User: The target is an insect (Pterygota) peptidylprolyl isomerase, possibly just one domain of it: MVKKTLQGGVAIEDLKIGNGPVAKPGRMVSVYYIGRLKQNNKSFDSTQQGPGFKFRLGSNEVIKGWDLGVAGMKVGGKRKIVCPPHMAYGSKGSPPVIPPNSTLVFEVELKGVN

The starting antibody Fv: VH: QVQLVQSGAEVKKPGSSVKVSCKASGYSFRVSWIHWVRQAPGQGLEWMGVIFQGLGVQDYNQRFKGRVTITADESTSTAYMELSSLRSEDTAVYYCARLQIFTRAFNYWGQGTLVTVSS VL: DIVMTQTPLSLSVTPGQPASISCRSSRSLLDSGGTNDLHWYLQKPGQSPQLLIYKASSLAIGVPDRFSGSGSGTDFTLKISRVEAEDVGVYYCSQFLELPLTFGQGTKLEIK

In silico complex, binder last:
């Protein structure tokens, strides 16, 4: 398993390499995920069933850490993505569930690329 | 398919309380933001409060001065909003809505529950 | 509280013509990551609100591309390039940068 640090300090670790289409900027992707606060390991959001959460990669529709961290995944893959605050919700957080200056940890499974 | 289904319309007298339910299906309620928003006849939208059961978070709009209580039952995937000491100006359609963390916007809304407060 | 002000409050448009709605916030909605916490909803007659645009300019799933959003900081615009009959309703902007969540007063769009 290879751990990488991407731009802005975003850390990724592939838990499983997929064998399907690659998530590229500009493409619609569908994911399952669990997001947790690093400080207490409590989940603040998830999508783990149904058609998944869909977004256009690289289009600022999600936090910056996701636009960087999901890129390059292949369908069927699972990736841990650690987003420092400035690549997530920064000094303001996302009240009331994400405090200021929170590092977020995600496990993301790529379900589809369109 | 994600759906939010609310309880039926109610007619209440001033000074009483109303409890509106919002049943979630098609997703995990435990890790979902459920907000309550109301709309008086011919008026705009007014945020009432939020619950996020998985983190034990509740927050209320101070305009209701402690008259609103939002709760949830994980076993039935149902959120509740109770408004006490009802006044005629509380006549409104009451909506529940799920917020998505990345968009920070309401991606699913209940059908609304009309509460009429009449003397 | 962040105050959201919409103009105009009412808009009457000939089908096929463009429409533009402004939303102004009392404080900047731009976060440190460079995204704006400004969202647009449409409430069609007799229906619940539906999300049109989030983060100022991103279209929600299923929203036609004749809708667009722009702006940053305190001044935002929703545009419809060619108004259709199904676009009738009340448009609301909103923010959730801070609690309490607040909405604009609404802009009623009608077909003339």
């Amino acid at each position: 398993m290879v751990k990488k640090t991407l731009q802005g300090g975003v850390a990724i670790e592939d838990l499983k390499i997929g064998n399907g289409p690659v998530a590229k900027p500009g493409r619609m992707v569908s994911v399952y995920y669990i997001g947790r606060l690093k400080q207490n390991n409590k989940s603040f959001d998830s999508t783990q069933q149904g058609p998944g959460f869909k977004f256009r990669l690289g289009s600022n529709e999600v936090i910056k850490g996701w636009d960087l961290g999901v890129a390059g995944m292949k369908v069927g893959g699972k990736r841990k993505i650690v987003c420092p605050p400035h690549m997530a919700y920064g000094s303001k957080g996302s009240p009331p569930v994400i405090p200021p200056n929170s590092t977020l940890v995600f496990e993301v499974e790529l379900k589809g690329v369109n | 398919q994600v759906q939010l289904v609310q309880s039926g319309a109610e007619v209440k007298k001033p000074g009483s309380s109303v409890k509106v339910s919002c049943k979630a299906s098609g997703y995990s309620f435990r890790v979902s933001w459920i907000h309550w928003v109301r709309q008086a006849p011919g008026q705009g939208l007014e945020w009432m409060g939020v619950i996020f059961q998985g983190l034990g978070v509740q927050d209320y709009n101070q305009r209701f001065k402690g008259r609103v209580t939002i709760t949830a039952d994980e076993s039935t995937s149902t959120a509740y909003m109770e408004l006490s000491s009802l006044r005629s100006e509380d006549t409104a359609v009451y909506y529940c809505a799920r917020l998505q963390i990345f968009t920070r916007a309401f991606n699913y809304w209940g059908q609304g529950t009309l509460v009429t407060v009449s003397s | 509280d962040i105050v959201m002000t919409q103009t105009p409050l009412s808009l009457s448009v000939t089908p096929g013509q463009p429409a533009s709605i402004s939303c102004r916030s009392s404080r900047s909605l731009l976060d440190s990551g460079g995204t704006n916490d400004l969202h647009w909803y449409l409430q069609k007659p007799g229906q619940s609100p539906q999300l049109l645009i989030y983060k100022a300019s991103s279209l929600a799933i299923g929203v036609p591309d004749r809708f667009s959003g722009s702006g940053s900081g305190t001044d935002f615009t929703l545009k419809i390039s060619r108004v259709e009959a199904e676009d009738v309703g009340v448009y609301y902007c909103s923010q959730f940068l801070e609690l309490p969540l607040t909405f604009g007063q609404g802009t009623k769009l009608e077909i003339k």

Where does the antibody sit?

Model: It covers a pocket lined by the target's Tyr33, Phe53, Val62, Ile63 and Trp66. Around this lie Lys42 to Ser46, Asn60, Glu61 and Lys64, and a loop carrying Tyr89 and Ser94 to Ile98. CDR-H3 reaches into the pocket while other loops meet the rim.

All structures and outcomes here come from computational prediction, not measurement. H: and L: mark the antibody's heavy and light chains, numbered sequentially, and unprefixed residues are the target's. Each trial is compared with the template, the best design so far.

User: What does H:Val31Ile do in CDR-H1?

Model: Predicted binding is essentially unchanged. Valine rests against Asp45 and Ser46, and the longer isoleucine also reaches Ile34 and Ser43. Extra contact on this rim seems to earn little, so the template keeps valine.

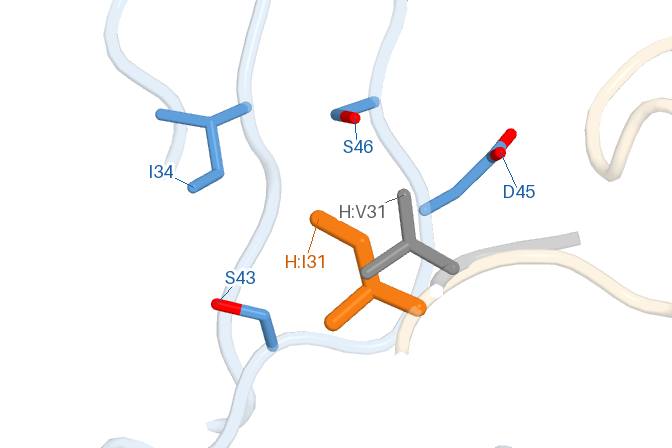
H:Val31Ile beside Ile34, Ser43, Asp45 and Ser46, with the old side chain gray, the new one orange and target residues blue. Only one of the repeated predictions is pictured each time, with dashes for its possible hydrogen bonds; only those that persist from model to model count as bonds in the text.

User: And H:Phe102Trp, in CDR-H3?

Model: It is predicted to bind about as well. Phenylalanine sits in the pocket against Tyr33, Phe53, Val62, Ile63, Trp66 and Phe106. Tryptophan keeps these neighbors and adds a hydrogen bond to Tyr33, but the salt bridge from H:Arg98 to Asp45 disappears. Gains and losses may cancel, and the template stays.

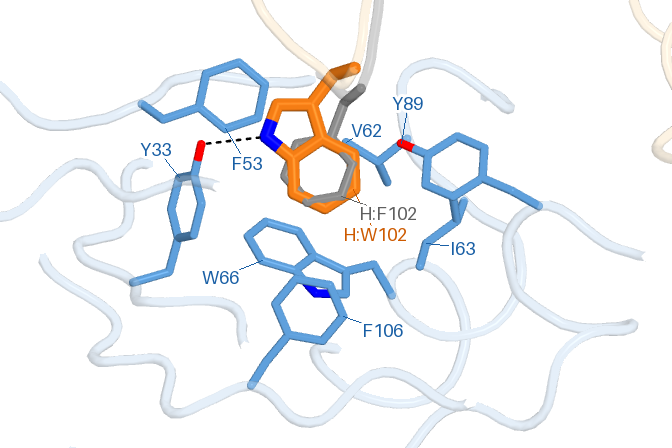
H:Phe102Trp among Tyr33, Phe53, Trp66 and neighboring pocket residues.

User: What about H:Phe102Arg + H:Arg104Lys + L:Thr35Arg?

Model: That is a large predicted loss, and it is not kept. In the template, H:Phe102 fills the pocket, H:Arg104 hydrogen-bonds to Ser94 and L:Thr35 grazes Asn60. The variant has no reliable modelled position on the target. Burying a charge in an oily pocket is a plausible cause, but the changes cannot be separated.

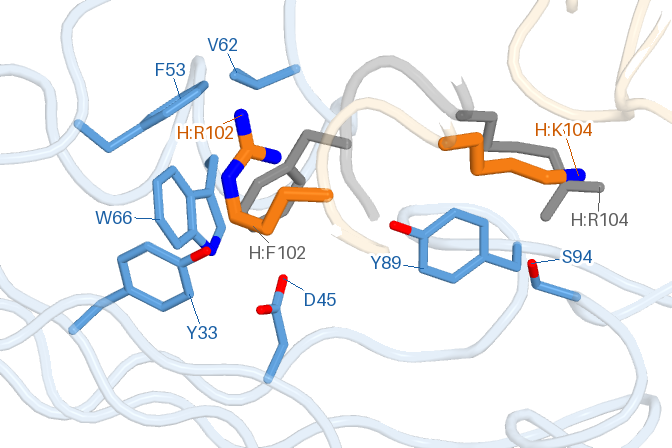
H:Phe102Arg and H:Arg104Lys with Tyr33, Phe53, Trp66 and Ser94.

User: How does H:Arg98Trp + L:Gly33Lys + L:Tyr54Asp fare?

Model: It is predicted to bind worse and is dropped. The old residues supply, respectively, the Asp45 salt bridge, a backbone hydrogen bond to Lys64 and a hydrogen bond to Glu61. The new arrangement is too uncertain to read. Tryptophan cannot form a salt bridge, and the other changes could put like charges near Lys64 and Glu61, so any of them might contribute.

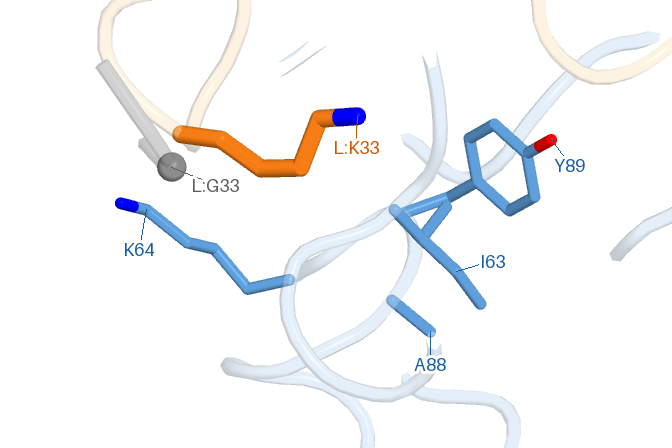
L:Gly33Lys near Ile63, Lys64, Ala88 and Tyr89.

User: What happens with H:Ile101Gln, in CDR-H3?

Model: Predicted binding is improved, and this becomes the template. Glutamine keeps isoleucine's packing against Phe44, Asp45, Tyr89 and Ile98 and adds a hydrogen bond to Ser94, while its backbone bonds to Asp45 instead of Tyr89. This partly polar spot seems to suit a side chain that packs along its length and ends in an amide.

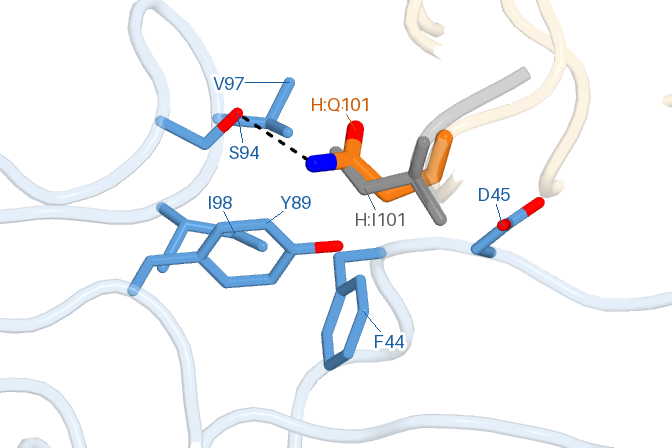
H:Ile101Gln among Phe44, Asp45, Tyr89, Ser94 and Ile98.

User: And H:Gly54Glu, in CDR-H2?

Model: This is predicted to strengthen binding and joins the template. Glycine only brushes Lys42, whereas glutamate lies against Ser43. The nearby positive charge of Lys42 may favor an acid, though no salt bridge appears.

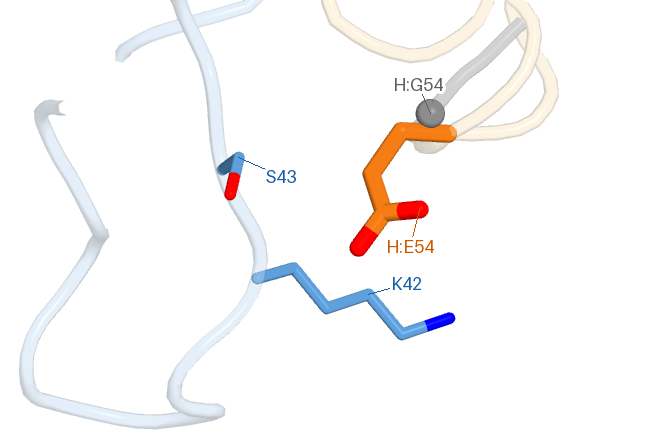
H:Gly54Glu beside Lys42 and Ser43.

User: What does H:Gln101Tyr give?

Model: A predicted loss, so glutamine stays. Tyrosine keeps the contacts with Phe44, Asp45 and Ser94, and adds packing on Val97 and Ile98 and hydrogen bonds to the backbone of Ser94 and Pro95. Meanwhile H:Phe52 loses Val97. The ring may crowd its neighbors, but the richer contacts do not explain the result.

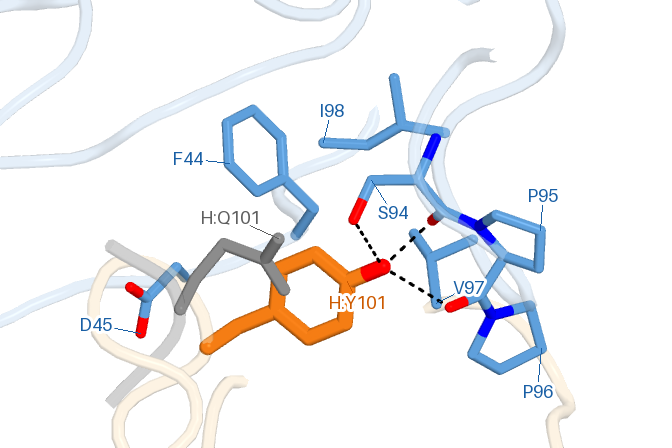
H:Gln101Tyr with Phe44, Asp45 and the loop from Ser94 to Ile98.

User: What about H:Phe102Ile + L:Ser32Ala + L:Gly33Asn?

Model: The set is predicted to bind far better and becomes the template. H:Ile102 gives up phenylalanine's contacts with Tyr33 and Phe106, keeps Phe53, Val62, Ile63 and Trp66, and gains a backbone hydrogen bond to Asp45. In CDR-L1, L:Ala32 loses serine's bond to the Tyr89 backbone. L:Asn33, replacing a glycine that by now makes no lasting contact, lies against Ile63 and hydrogen-bonds to the backbone of Lys64 and Ala88.

Elsewhere, the H:Gln101 backbone bonds to Tyr89 and L:Ser58 settles against Glu61, while H:Glu54 leaves Ser43 and H:Leu55 leaves Phe44. A better seated CDR-H3 and a new light-chain anchor are both plausible reasons, but no single change can take the credit.

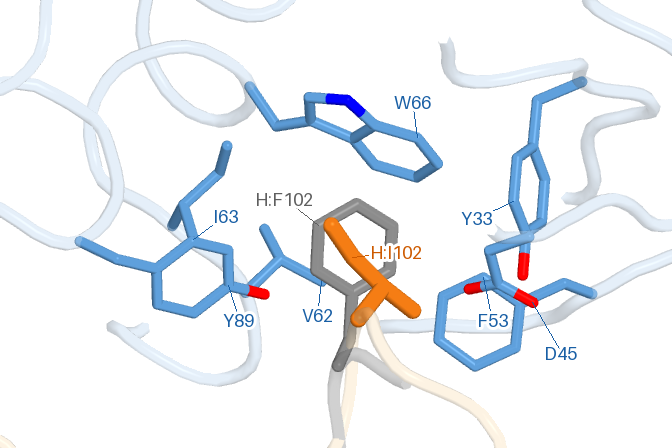
H:Phe102Ile with Asp45, Phe53, Val62, Ile63 and Trp66.

User: How about H:Ser28Asn, in CDR-H1?

Model: Predicted binding is reduced, so serine remains. Serine skims Gln49 and asparagine skims Ser46, which explains little. Farther off, H:Tyr27 and H:Glu54 gain hydrogen bonds, but CDR-H3 loses the links from H:Arg98 to Asp45, H:Gln101 to Tyr89 and H:Arg104 to the Pro95 backbone. The cost may come from a shift in how the antibody sits.

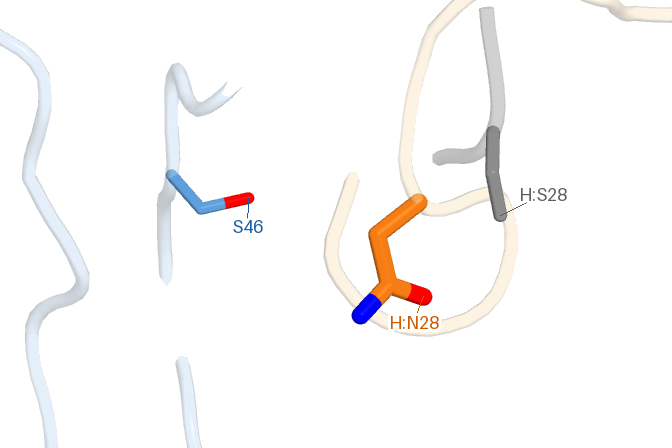
H:Ser28Asn near Ser46, with the old binder laid onto the new pose.

User: And H:Val31Ile + H:Gly56Asp + H:Gln100Leu?

Model: Together they are predicted to weaken binding greatly, and the template stays. H:Ile31 adds contact with Ile34, Ser43 and Ser46, and position H:56 has no stable contact either way. In CDR-H3, H:Gln100 hydrogen-bonds to Tyr33 and rests on Phe53, whereas leucine makes only glancing contacts. The H:Arg98 salt bridge and the bond from H:Arg104 to Pro95 also go. Leucine is a suspect, though this trial does not isolate it.

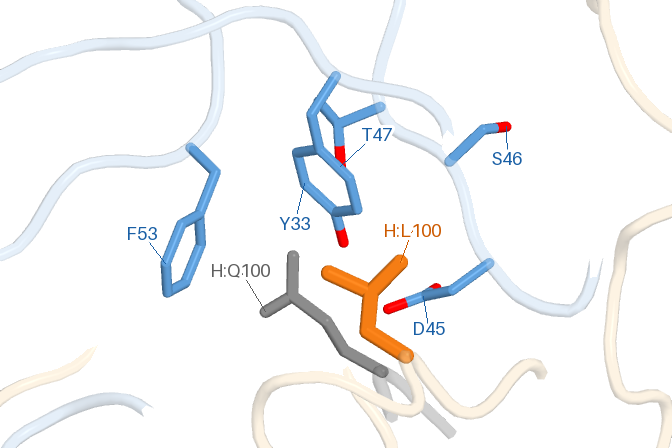
H:Gln100Leu near Tyr33, Asp45, Ser46, Thr47 and Phe53.

User: What does H:Phe52His do in CDR-H2?

Model: It is predicted to destabilize the complex and is not adopted. Phenylalanine spans Ser43, Phe44 and Val97. Histidine keeps Phe44 and hydrogen-bonds to its backbone but loses the others, and H:Arg104 lets go of Pro95. New contacts from H:Glu54 and H:Leu55 do not make up for it. The patch between Phe44 and Val97 probably prefers the larger, less polar ring.

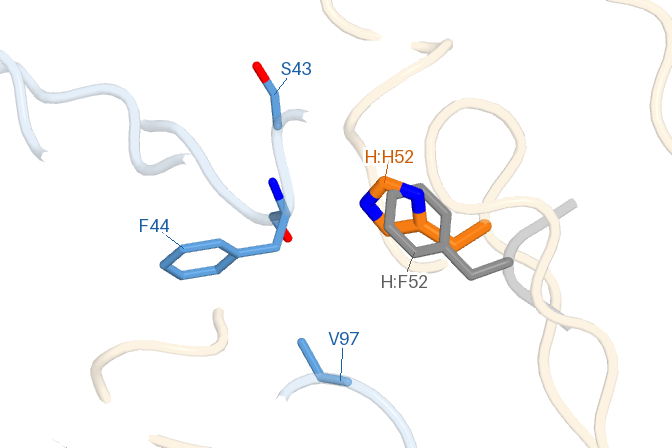
H:Phe52His beside Ser43, Phe44 and Val97.

User: What about H:Gln100Leu alone?

Model: It is predicted to bind far worse, so glutamine stays. Leucine cannot hydrogen-bond to Tyr33 and scarcely meets Phe53, Asp45 or Thr47. Again H:Arg98 loses Asp45 and H:Arg104 loses Pro95. This change is enough for a large predicted loss without its earlier companions, suggesting that the pocket's edge needs a polar partner.

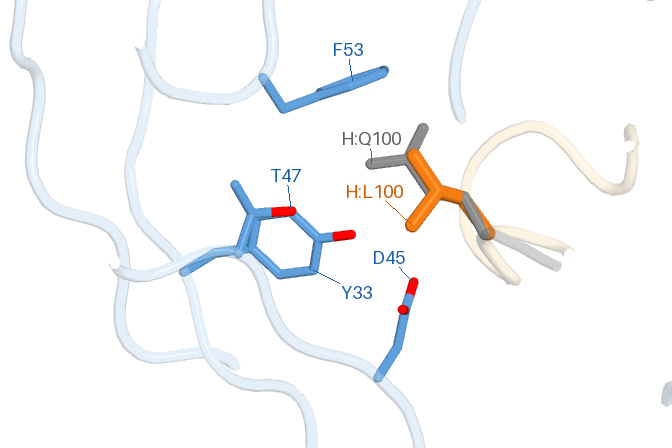
H:Gln100Leu with Tyr33, Asp45, Thr47 and Phe53.

User: And H:Thr103Asp, in CDR-H3?

Model: Predicted binding is sharply reduced, and threonine is retained. Both residues lie against Phe53, but with aspartate the links from H:Arg98 to Asp45, H:Gln101 to Tyr89 and H:Glu54 to Lys42 vanish, despite some new rim contacts. A negative charge probably sits poorly against an aromatic ring, with Glu61 nearby.

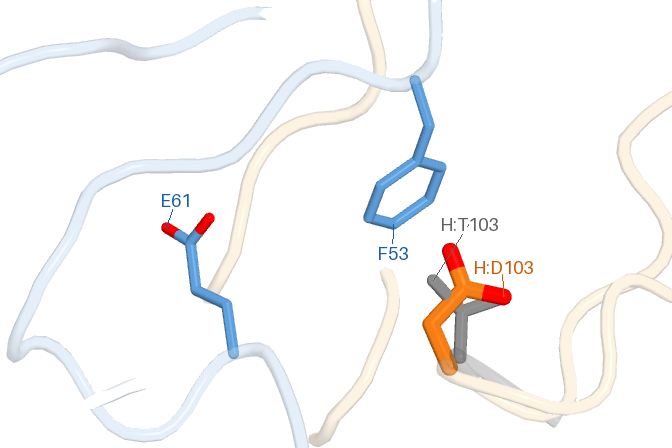
H:Thr103Asp near Phe53 and Glu61.

User: How does H:Gln100Arg compare?

Model: It brings a predicted loss and is set aside. Arginine keeps glutamine's Tyr33 bond and Phe53 packing and adds a bond to Thr47, yet H:Arg98 loses Asp45 and H:Arg104 loses Pro95. Keeping the Tyr33 bond may be why it costs less than leucine, while its length and charge may unsettle the loop.

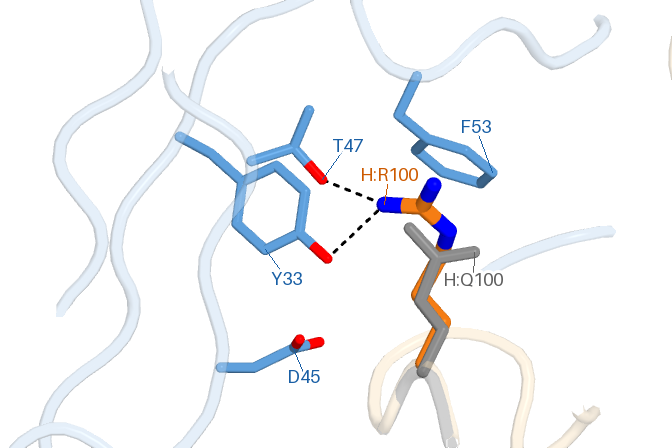
H:Gln100Arg with Tyr33, Asp45, Thr47 and Phe53.

User: What about H:Gln101His + L:Asn33Trp + L:Ser58Asn?

Model: These are predicted to destabilize the complex severely and are not kept. Each replaces a hydrogen-bonding residue: H:Gln101 bonds to Tyr89 and Ser94, L:Asn33 to the backbone of Lys64 and Ala88, and L:Ser58 to Glu61. The variant cannot be placed with confidence, so its contacts and each change's share of the loss are unknown.

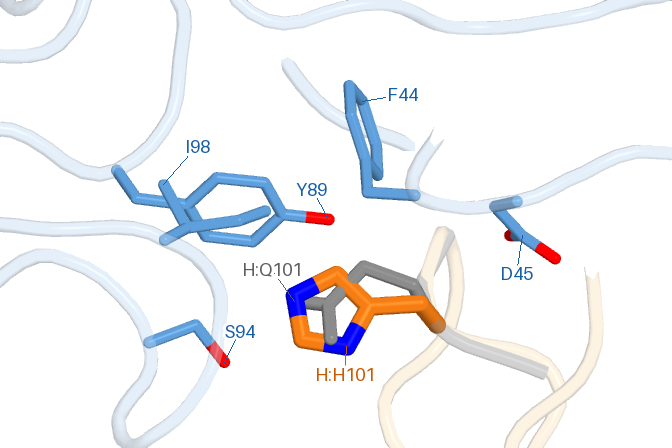
H:Gln101His near Phe44, Asp45, Tyr89, Ser94 and Ile98.

User: Which design comes out best?

Model: The one carrying H:Gly54Glu + H:Ile101Gln + H:Phe102Ile + L:Ser32Ala + L:Gly33Asn. It is predicted to bind far better than the start, with a confidently modelled interface.

Its sequence: VH: QVQLVQSGAEVKKPGSSVKVSCKASGYSFRVSWIHWVRQAPGQGLEWMGVIFQELGVQDYNQRFKGRVTITADESTSTAYMELSSLRSEDTAVYYCARLQQITRAFNYWGQGTLVTVSS VL: DIVMTQTPLSLSVTPGQPASISCRSSRSLLDANGTNDLHWYLQKPGQSPQLLIYKASSLAIGVPDRFSGSGSGTDFTLKISRVEAEDVGVYYCSQFLELPLTFGQGTKLEIK

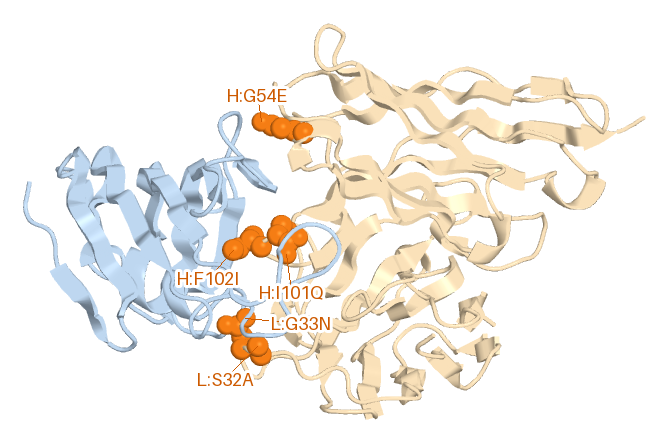
The whole final complex, with the target pale blue, the binder pale orange and side chains that differ from the start as orange spheres.

User: So what does this target want from a binder?

Model: The predictions favor a hydrophobic side chain at H:102, against Phe53, Val62, Ile63 and Trp66, flanked by neutral polar ones. That means glutamine at H:100 for Tyr33, glutamine at H:101 for Tyr89 and Ser94, and threonine at H:103 against Phe53. H:Arg98 pairs with Asp45 and H:Arg104 holds Ser94 and Pro95, links that often disappear in designs predicted to bind worse.

On the rim, they favor phenylalanine at H:52 over Phe44 and Val97, and glutamate at H:54 near Lys42. Asparagine at L:33 anchors to the backbone of Lys64 and Ala88, though its support comes only in combination with H:Ile102 and L:Ala32.

They disfavor leucine or arginine at H:100, tyrosine at H:101, aspartate at H:103, histidine at H:52, asparagine at H:28 and, less certainly, a charge in the pocket. Adding bulk or contacts does not by itself improve predicted binding.